# Reading the interface between a minibinder and a polyketide cyclase

The starting design is an 80-residue minibinder that lays two helices and an N-terminal loop against a polyketide cyclase from Janibacter. All structures and outcomes here come from computation, and none from binding experiments.

Target sequence: MPGPRFVFHHEWVLDAPRDAVVAALADIEGYPRWWPQIRSLERIDETSGRGQIRSALPLTLHLVLTREIEDREGGHLRVRLDGDLEGWAEWTIGRDLQGACRATFDQDVRVAARWSRAATLSPAVLRANHAWMMRQGRRGLARSLSRR

Starting design: QEEFSAEELIEFLEEALKYLEDYMERYRYRRRRRREDDDDDDYDEDDEDDDEDYDEAQEFMRYLRESRKKYQKQKKKEKQ

Folding the sequences together gives this model.
Amino acid sequence: MPGPRFVFHHEWVLDAPRDAVVAALADIEGYPRWWPQIRSLERIDETSGRGQIRSALPLTLHLVLTREIEDREGGHLRVRLDGDLEGWAEWTIGRDLQGACRATFDQDVRVAARWSRAATLSPAVLRANHAWMMRQGRRGLARSLSRR
Amino acid sequence: QEEFSAEELIEFLEEALKYLEDYMERYRYRRRRRREDDDDDDYDEDDEDDDEDYDEAQEFMRYLRESRKKYQKQKKKEKQ
């Protein structure tokens, strides 16, 4: 039985140049240097990598990420997710009216069948677990890029 | 289709609570040590972000505790 589906939407506002944010977000292998919940991420080939993700819940997710879109000029990055989550994630990166960088994260995934029993947790708990990871990511990237 | 027992879910939630409690203890240690090293009253953006993360962890713990309370009630029903 496939597990439940989750759709996530987050927005990061960063006091950093847009192109620096795009470069950091496109450098998926670099995520573990600034995003604590991304425990590891290593390259498999030119378009894919393997990673481990763990937020606050005792769930370590093993994922394969496959690059689908890398449009740095347009600020659009998208990967397919396979493994413990199946679906996709993407960034849309631009500037806000004050000139700060606005990075919008969208994700649409199903939890893999082997995790279906853990998915009986309250949706609010699972969403809070995801939100915690996203908050730590924004903070980590902001610190990594903030060398003023 | 079998579900996790209430006891299994309580244990799962308690492990998550321990993680966040450890995070909050490390935060309090970092904040205490930072004050001792600097002897300085300046509040900066890093301190503000740390305070917001602390508040977020507290809210997450509230959700976890509320969920645990739900399954503690269910555990009592399963014993009957």

Binder helix 1 runs along the target's loop from Arg54 to Leu59. Helix 2 covers the target's Val125 and Trp132 and sets acidic side chains against its Arg135, Arg138 and Arg139. Each variant is compared with the working design, the best so far. Substituted residues always belong to the binder, and their contact partners to the target.

## The N-terminal loop and the two helices

Q: Phe4 rests on Arg117 and Ala118, Ala57 on Trp132, and Tyr71 grazes Leu121 and its neighbours. What do Phe4→Leu, Ala57→Ile and Tyr71→Trp do together?

A: Predicted affinity falls, and the starting design stays. The variant cannot be placed reliably, so contacts offer no explanation.

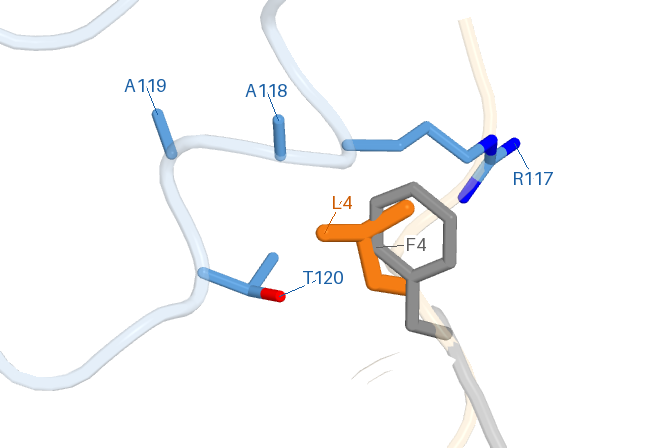
Phe4→Leu overlaid on the earlier pose near Arg117 and Ala118, with the old side chain gray, the new one orange and target residues blue. In every panel, a dashed line is a polar contact in that particular model; the text counts only contacts that most of the models share.

Q: Glu15 forms a salt bridge with Arg54 and touches Pro58, while Asp53 pairs with Arg135 and Arg139. What follows from Glu15→Arg and Asp53→Gln?

A: The pair is expected to reduce affinity, and no dependable pose emerges. Both remove negative charge facing arginines, a plausible cause.

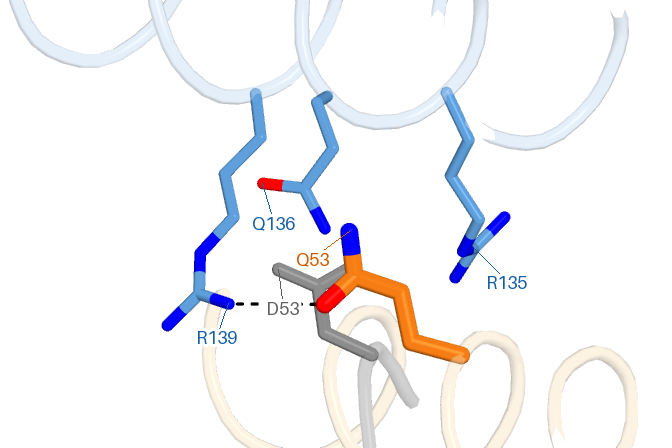
Asp53→Gln beside target Arg135, Gln136 and Arg139.

Q: Glu2 lightly touches Arg117, Ser67 brushes Val125, and Tyr71 grazes Leu121. How does Glu2→Lys with Ser67→Ala and Tyr71→Trp fare?

A: Predicted affinity rises sharply, and this becomes the working design. Trp71 lies against Arg117, Ala118 and Leu121 and hydrogen-bonds to Ser122, while Lys2 and Ala67 make only faint contact. Binder Phe4 shifts onto Trp115. The larger indole ring probably helps, but it also appeared in the unfavorable first variant, so it cannot take sole credit.

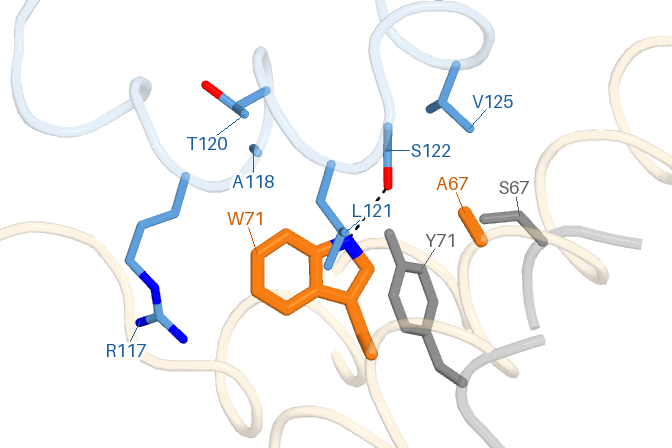
Tyr71→Trp and Ser67→Ala near target Arg117, Leu121, Ser122 and Val125.

## The hydrophobic middle and its edges

Q: Ala6 skims Arg117, and Phe60 sits among the target's Ala56, Ala128, Asn129 and Trp132. What happens with Ala6→Asp and Phe60→Glu?

A: Predicted affinity drops steeply, with no trustworthy pose. Burying a carboxylate where an aromatic ring sat is likely to be costly.

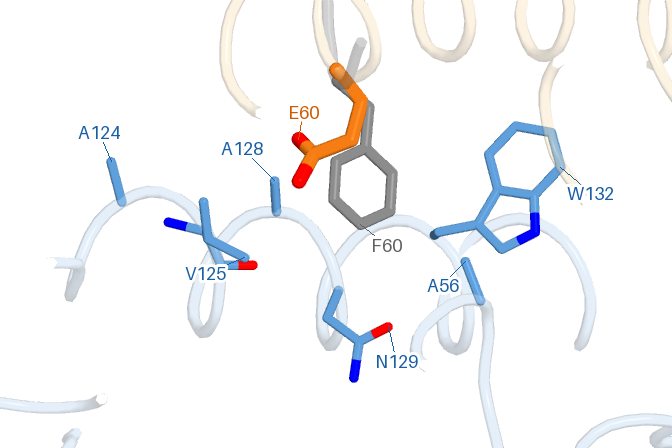
Phe60→Glu overlaid on the earlier pose near target Ala56, Ala128 and Trp132.

Q: Glu52 pairs with Arg135, Leu64 lies on Val125, and Ala6 skims Arg117. What about Glu52→Met, Leu64→Asn and Ala6→Glu?

A: They are expected to reduce affinity greatly. The pose is uncertain, but giving up both a salt bridge and a nonpolar contact could account for the loss.

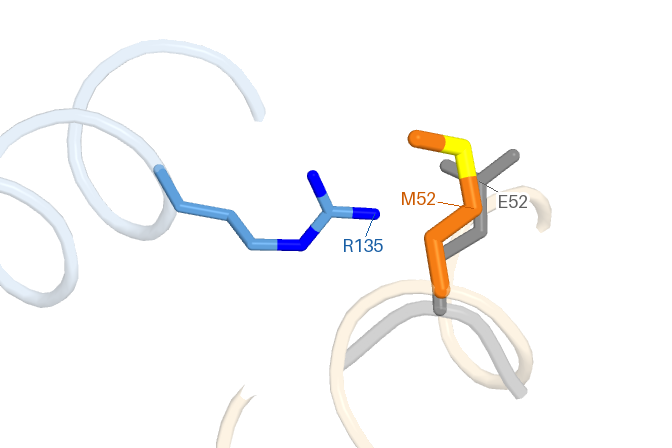
Glu52→Met overlaid on the earlier pose beside target Arg135.

Q: Gln1 touches Ala113, Phe12 covers Pro58 and Leu59, and Ala16 meets the target's Leu57. What comes of Gln1→Arg, Phe12→Tyr and Ala16→Trp?

A: Predicted affinity falls a long way. Arg1 only grazes Arg114, Tyr12 keeps the old partners, and Trp16 reaches Ser55, Ala56 and Asn129. Binder Tyr19 loses its hydrogen bond to Trp132, and Asp49 its salt bridge to Arg139, suggesting that added bulk displaces the helices.

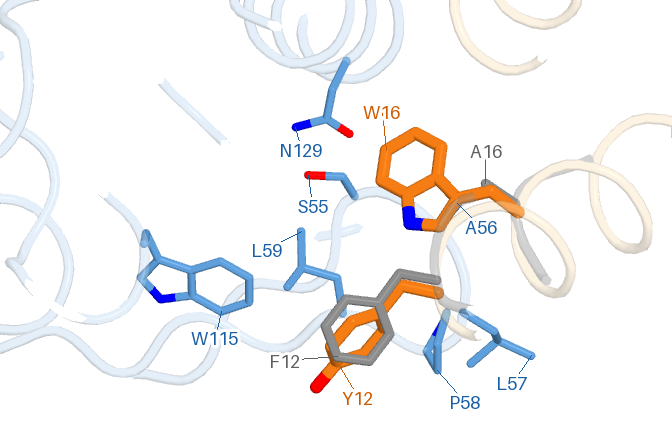
Ala16→Trp and Phe12→Tyr along the target loop from Ser55 to Leu59.

Q: Gln1 touches Ala113, Glu15 leans on Pro58, and Phe60 nestles beside Trp132. How do Gln1→Asn, Glu15→Arg and Phe60→Asp compare?

A: A large fall in affinity is predicted, and the binder finds no convincing position. An acid in place of Phe60 is again a suspect, though Arg15 may contribute.

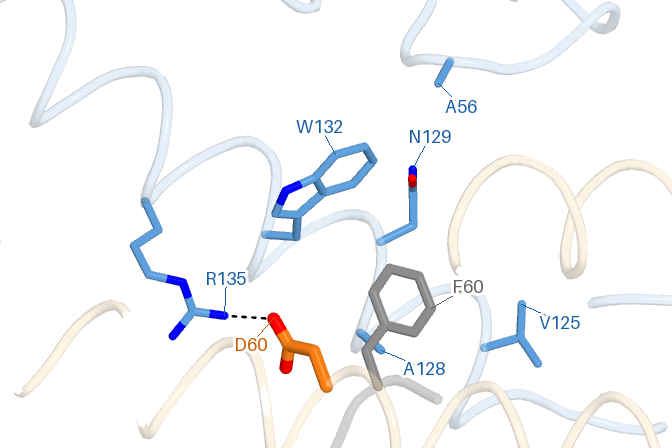
Phe60→Asp among target Ala56, Ala128, Asn129 and Trp132.

Q: Leu20 presses on Trp132, and Ala67 barely reaches Ser122 and Val125. What is the effect of Leu20→Gln with Ala67→Leu?

A: This is expected to reduce affinity severely, and the pose is unresolved. Glutamine may cover the tryptophan poorly, or leucine may crowd position 67.

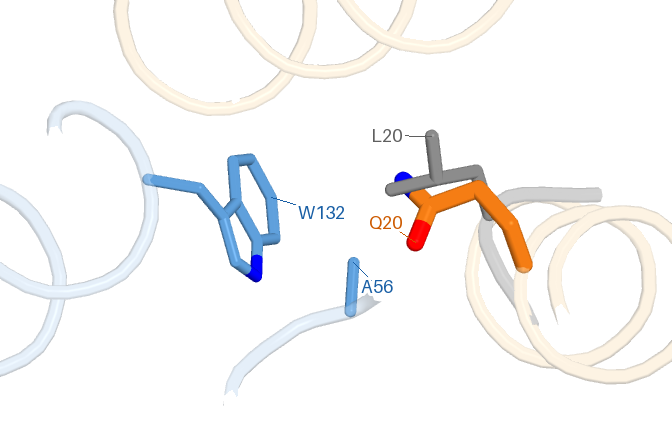
Leu20→Gln overlaid on the earlier pose near target Ala56 and Trp132.

## Around the target's arginines

Q: Asp50 pairs with Arg139 and Glu78 with Arg117, while Glu56 lies on Trp132 and pairs with Arg135. What do Asp50→Asn, Glu56→Ala and Glu78→Tyr bring?

A: Predicted affinity falls. Asn50 keeps a hydrogen bond to Arg139, binder Ala56 still touches Trp132 and Arg135, and Tyr78 has no lasting partner. Losing these salt bridges together probably matters, whatever each is worth alone.

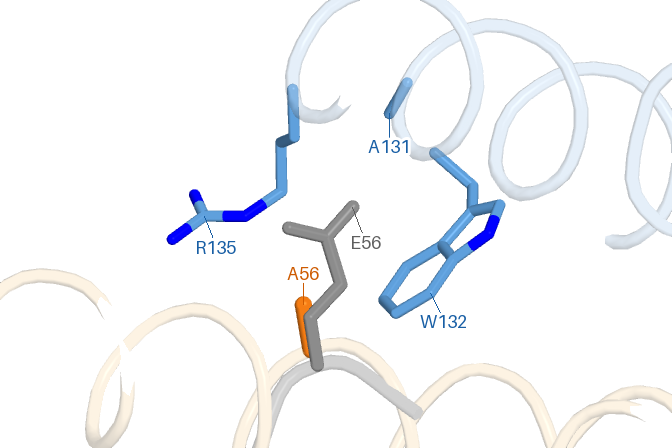
Glu56→Ala beside target Ala131, Trp132 and Arg135.

Q: Phe12 covers Pro58 and Leu59, and Asp46 hardly reaches Arg139. What results from Phe12→Ile and Asp46→Glu?

A: The pair is expected to enhance affinity, and both are carried into the working design. Ile12 keeps the same partners, Glu46 forms a salt bridge with Arg139, and binder Asp53 now also lies against that arginine. Glutamate's extra methylene plausibly supplies the reach, although isoleucine may help too.

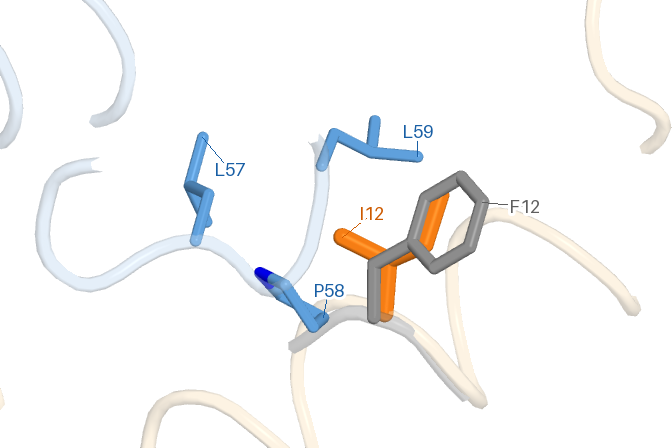
Phe12→Ile against target Leu57, Pro58 and Leu59.

Q: Glu52 pairs with Arg135, and Phe60 spans the target's Ala56, Ala128, Asn129 and Trp132. How about Glu52→Pro and Phe60→His?

A: Predicted affinity plunges. Pro52 scarcely meets Arg135, His60 retains only Ala128 and Asn129, and the salt bridges from Glu46 to Arg139 and Asp49 to Arg138 disappear. Proline may distort helix 2, while the smaller, more polar ring probably fills its site poorly.

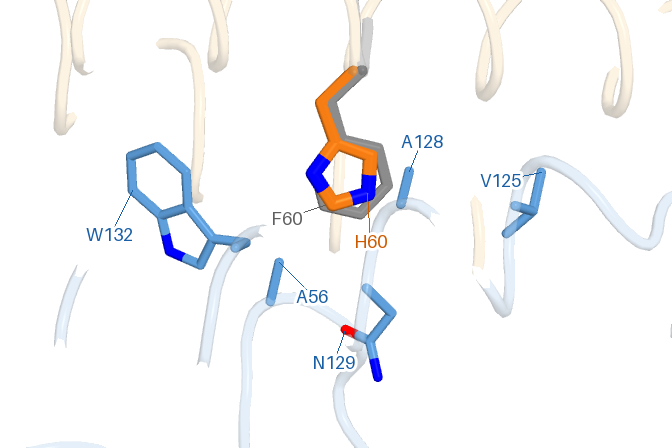
Phe60→His among target Ala56, Ala128, Asn129 and Trp132.

## Helix 1 and the contacts flanking it

Q: Leu9 touches Ala118, Glu15 touches Pro58, and Ala57 faces Trp132. Where do Leu9→Phe, Glu15→Ile and Ala57→Ile lead?

A: Predicted affinity is much lower, with no reliable pose to inspect. Ile57 has now featured in two unfavorable variants, hinting at limited room beside Trp132.

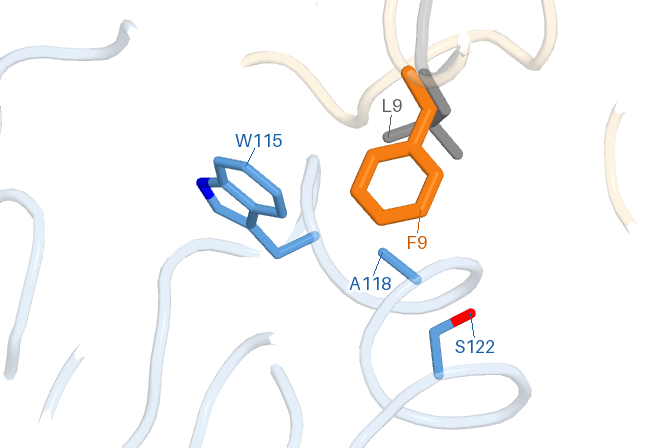
Leu9→Phe overlaid on the earlier pose near target Trp115, Ala118 and Ser122.

Q: Glu15 meets Pro58, Ala16 meets the target's Leu57, and Asp50 pairs with Arg139. What do Glu15→Pro, Ala16→Glu and Asp50→Ser do?

A: They are expected to reduce affinity markedly, and placement is uncertain. A proline within helix 1, a charge against leucine and a lost salt bridge are all possible causes.

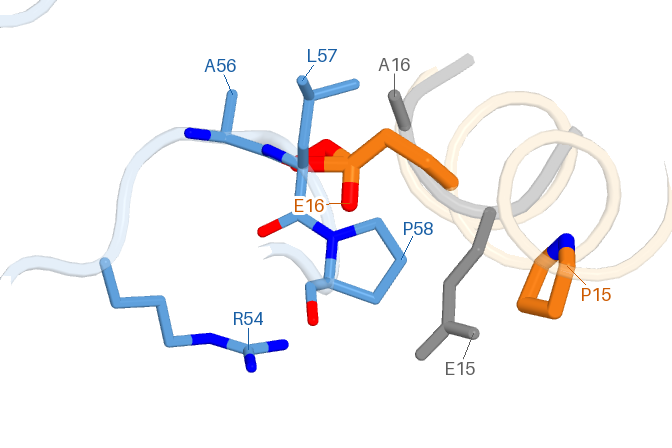
Ala16→Glu and Glu15→Pro near target Arg54, Leu57 and Pro58.

Q: Phe4 lies against Leu59, Arg114 and Trp115, Ala57 against Trp132, and Tyr63 against Ala124. What follows from Phe4→Tyr, Ala57→Val and Tyr63→Glu?

A: Predicted affinity falls. Tyr4 hydrogen-bonds to Arg114 but leaves Leu59 and Trp115, Val57 still meets Trp132, and Glu63 only brushes Ala124 and Val125. Reduced nonpolar contact is a likely reason.

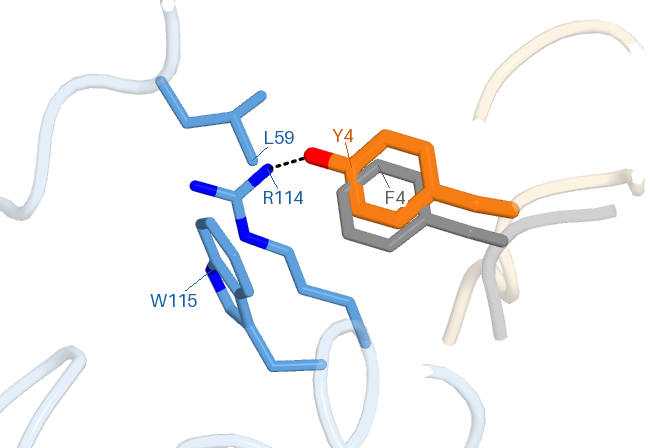
Phe4→Tyr beside target Leu59, Arg114 and Trp115.

## Near Ala118 and the Arg135 helix

Q: Leu9 touches Ala118, and Asp49 pairs with Arg138 and Arg139. How does Leu9→Phe fare with Asp49→Glu?

A: Predicted affinity is about the same, so the working design stays. Phe9 adds Leu121, and Glu49 pairs with Arg135 and Arg138, but binder Phe4 loses its backbone hydrogen bonds. Gains and losses may cancel. Phe9 alone therefore seems unlikely to explain the earlier large drop.

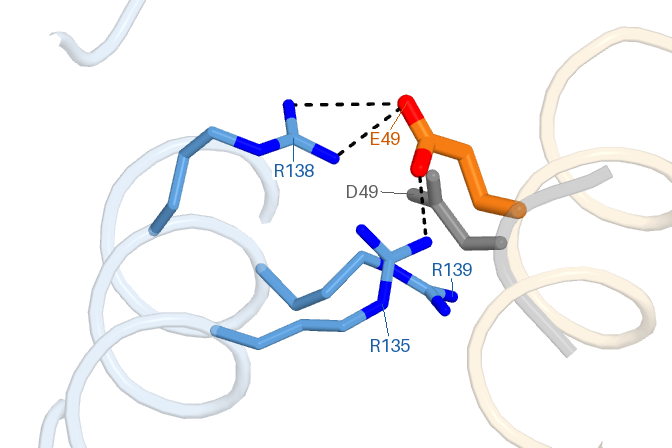
Asp49→Glu among target Arg135, Arg138 and Arg139.

Q: Ala6 skims Arg117, Asp49 pairs with Arg138 and Arg139, and Glu56 lies on Trp132 and Arg135. What about Ala6→Ser, Asp49→Ala and Glu56→Phe?

A: Predicted affinity holds roughly steady, and the variant is not kept. Ser6 hydrogen-bonds to Arg117, Ala49 gives up the salt bridges, and Phe56 extends onto Ala128 and Ala131. The new contacts may offset the lost charge pairing, or Asp49 may matter little.

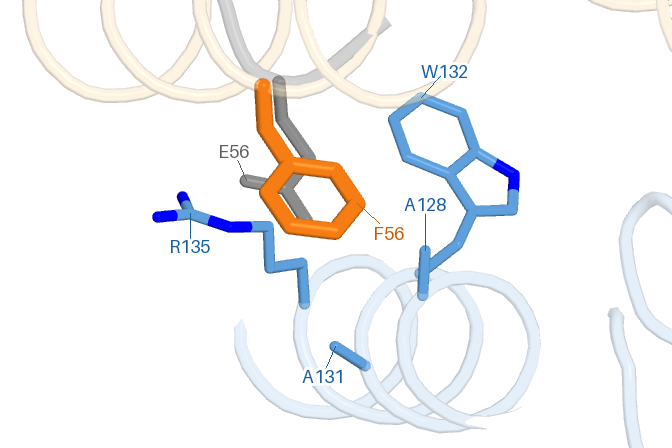
Glu56→Phe against target Ala128, Ala131, Trp132 and Arg135.

## The whole interface

The best design overall carries Glu2→Lys, Phe12→Ile, Asp46→Glu, Ser67→Ala and Tyr71→Trp. Its interface is modelled with confidence, and its predicted affinity is far above that of the start.

Final design: QKEFSAEELIEILEEALKYLEDYMERYRYRRRRRREDDDDDDYDEEDEDDDEDYDEAQEFMRYLREARKKWQKQKKKEKQ

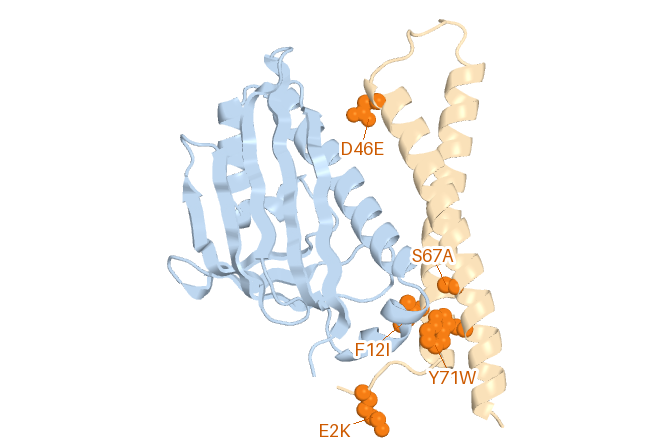
The final complex, with the target pale blue, the binder pale orange and side chains that differ from the start as orange spheres.

Because substitutions came in groups, lessons about single positions are inferences. The predictions favor a nonpolar middle, with binder Phe60, Leu20 and Leu64 covering the target surface around Trp132 and Val125, and small alanines at binder positions 16 and 57. Nearby, they favor Ile12 on the target's Pro58 and Leu59, Phe4 by its Trp115, and Trp71 against its Arg117, Ala118 and Leu121.

They also favor acids at binder positions 46, 50, 52 and 53, facing the target's Arg135 and Arg139, and retaining Glu15. Positions 9, 49 and 56 appear more adaptable. The predictions argue against polar or charged replacements for Phe60, Leu20 and Leu64, extra bulk at 16 or 57, proline inside either helix, and stripping several acids from the arginine-rich surface at once.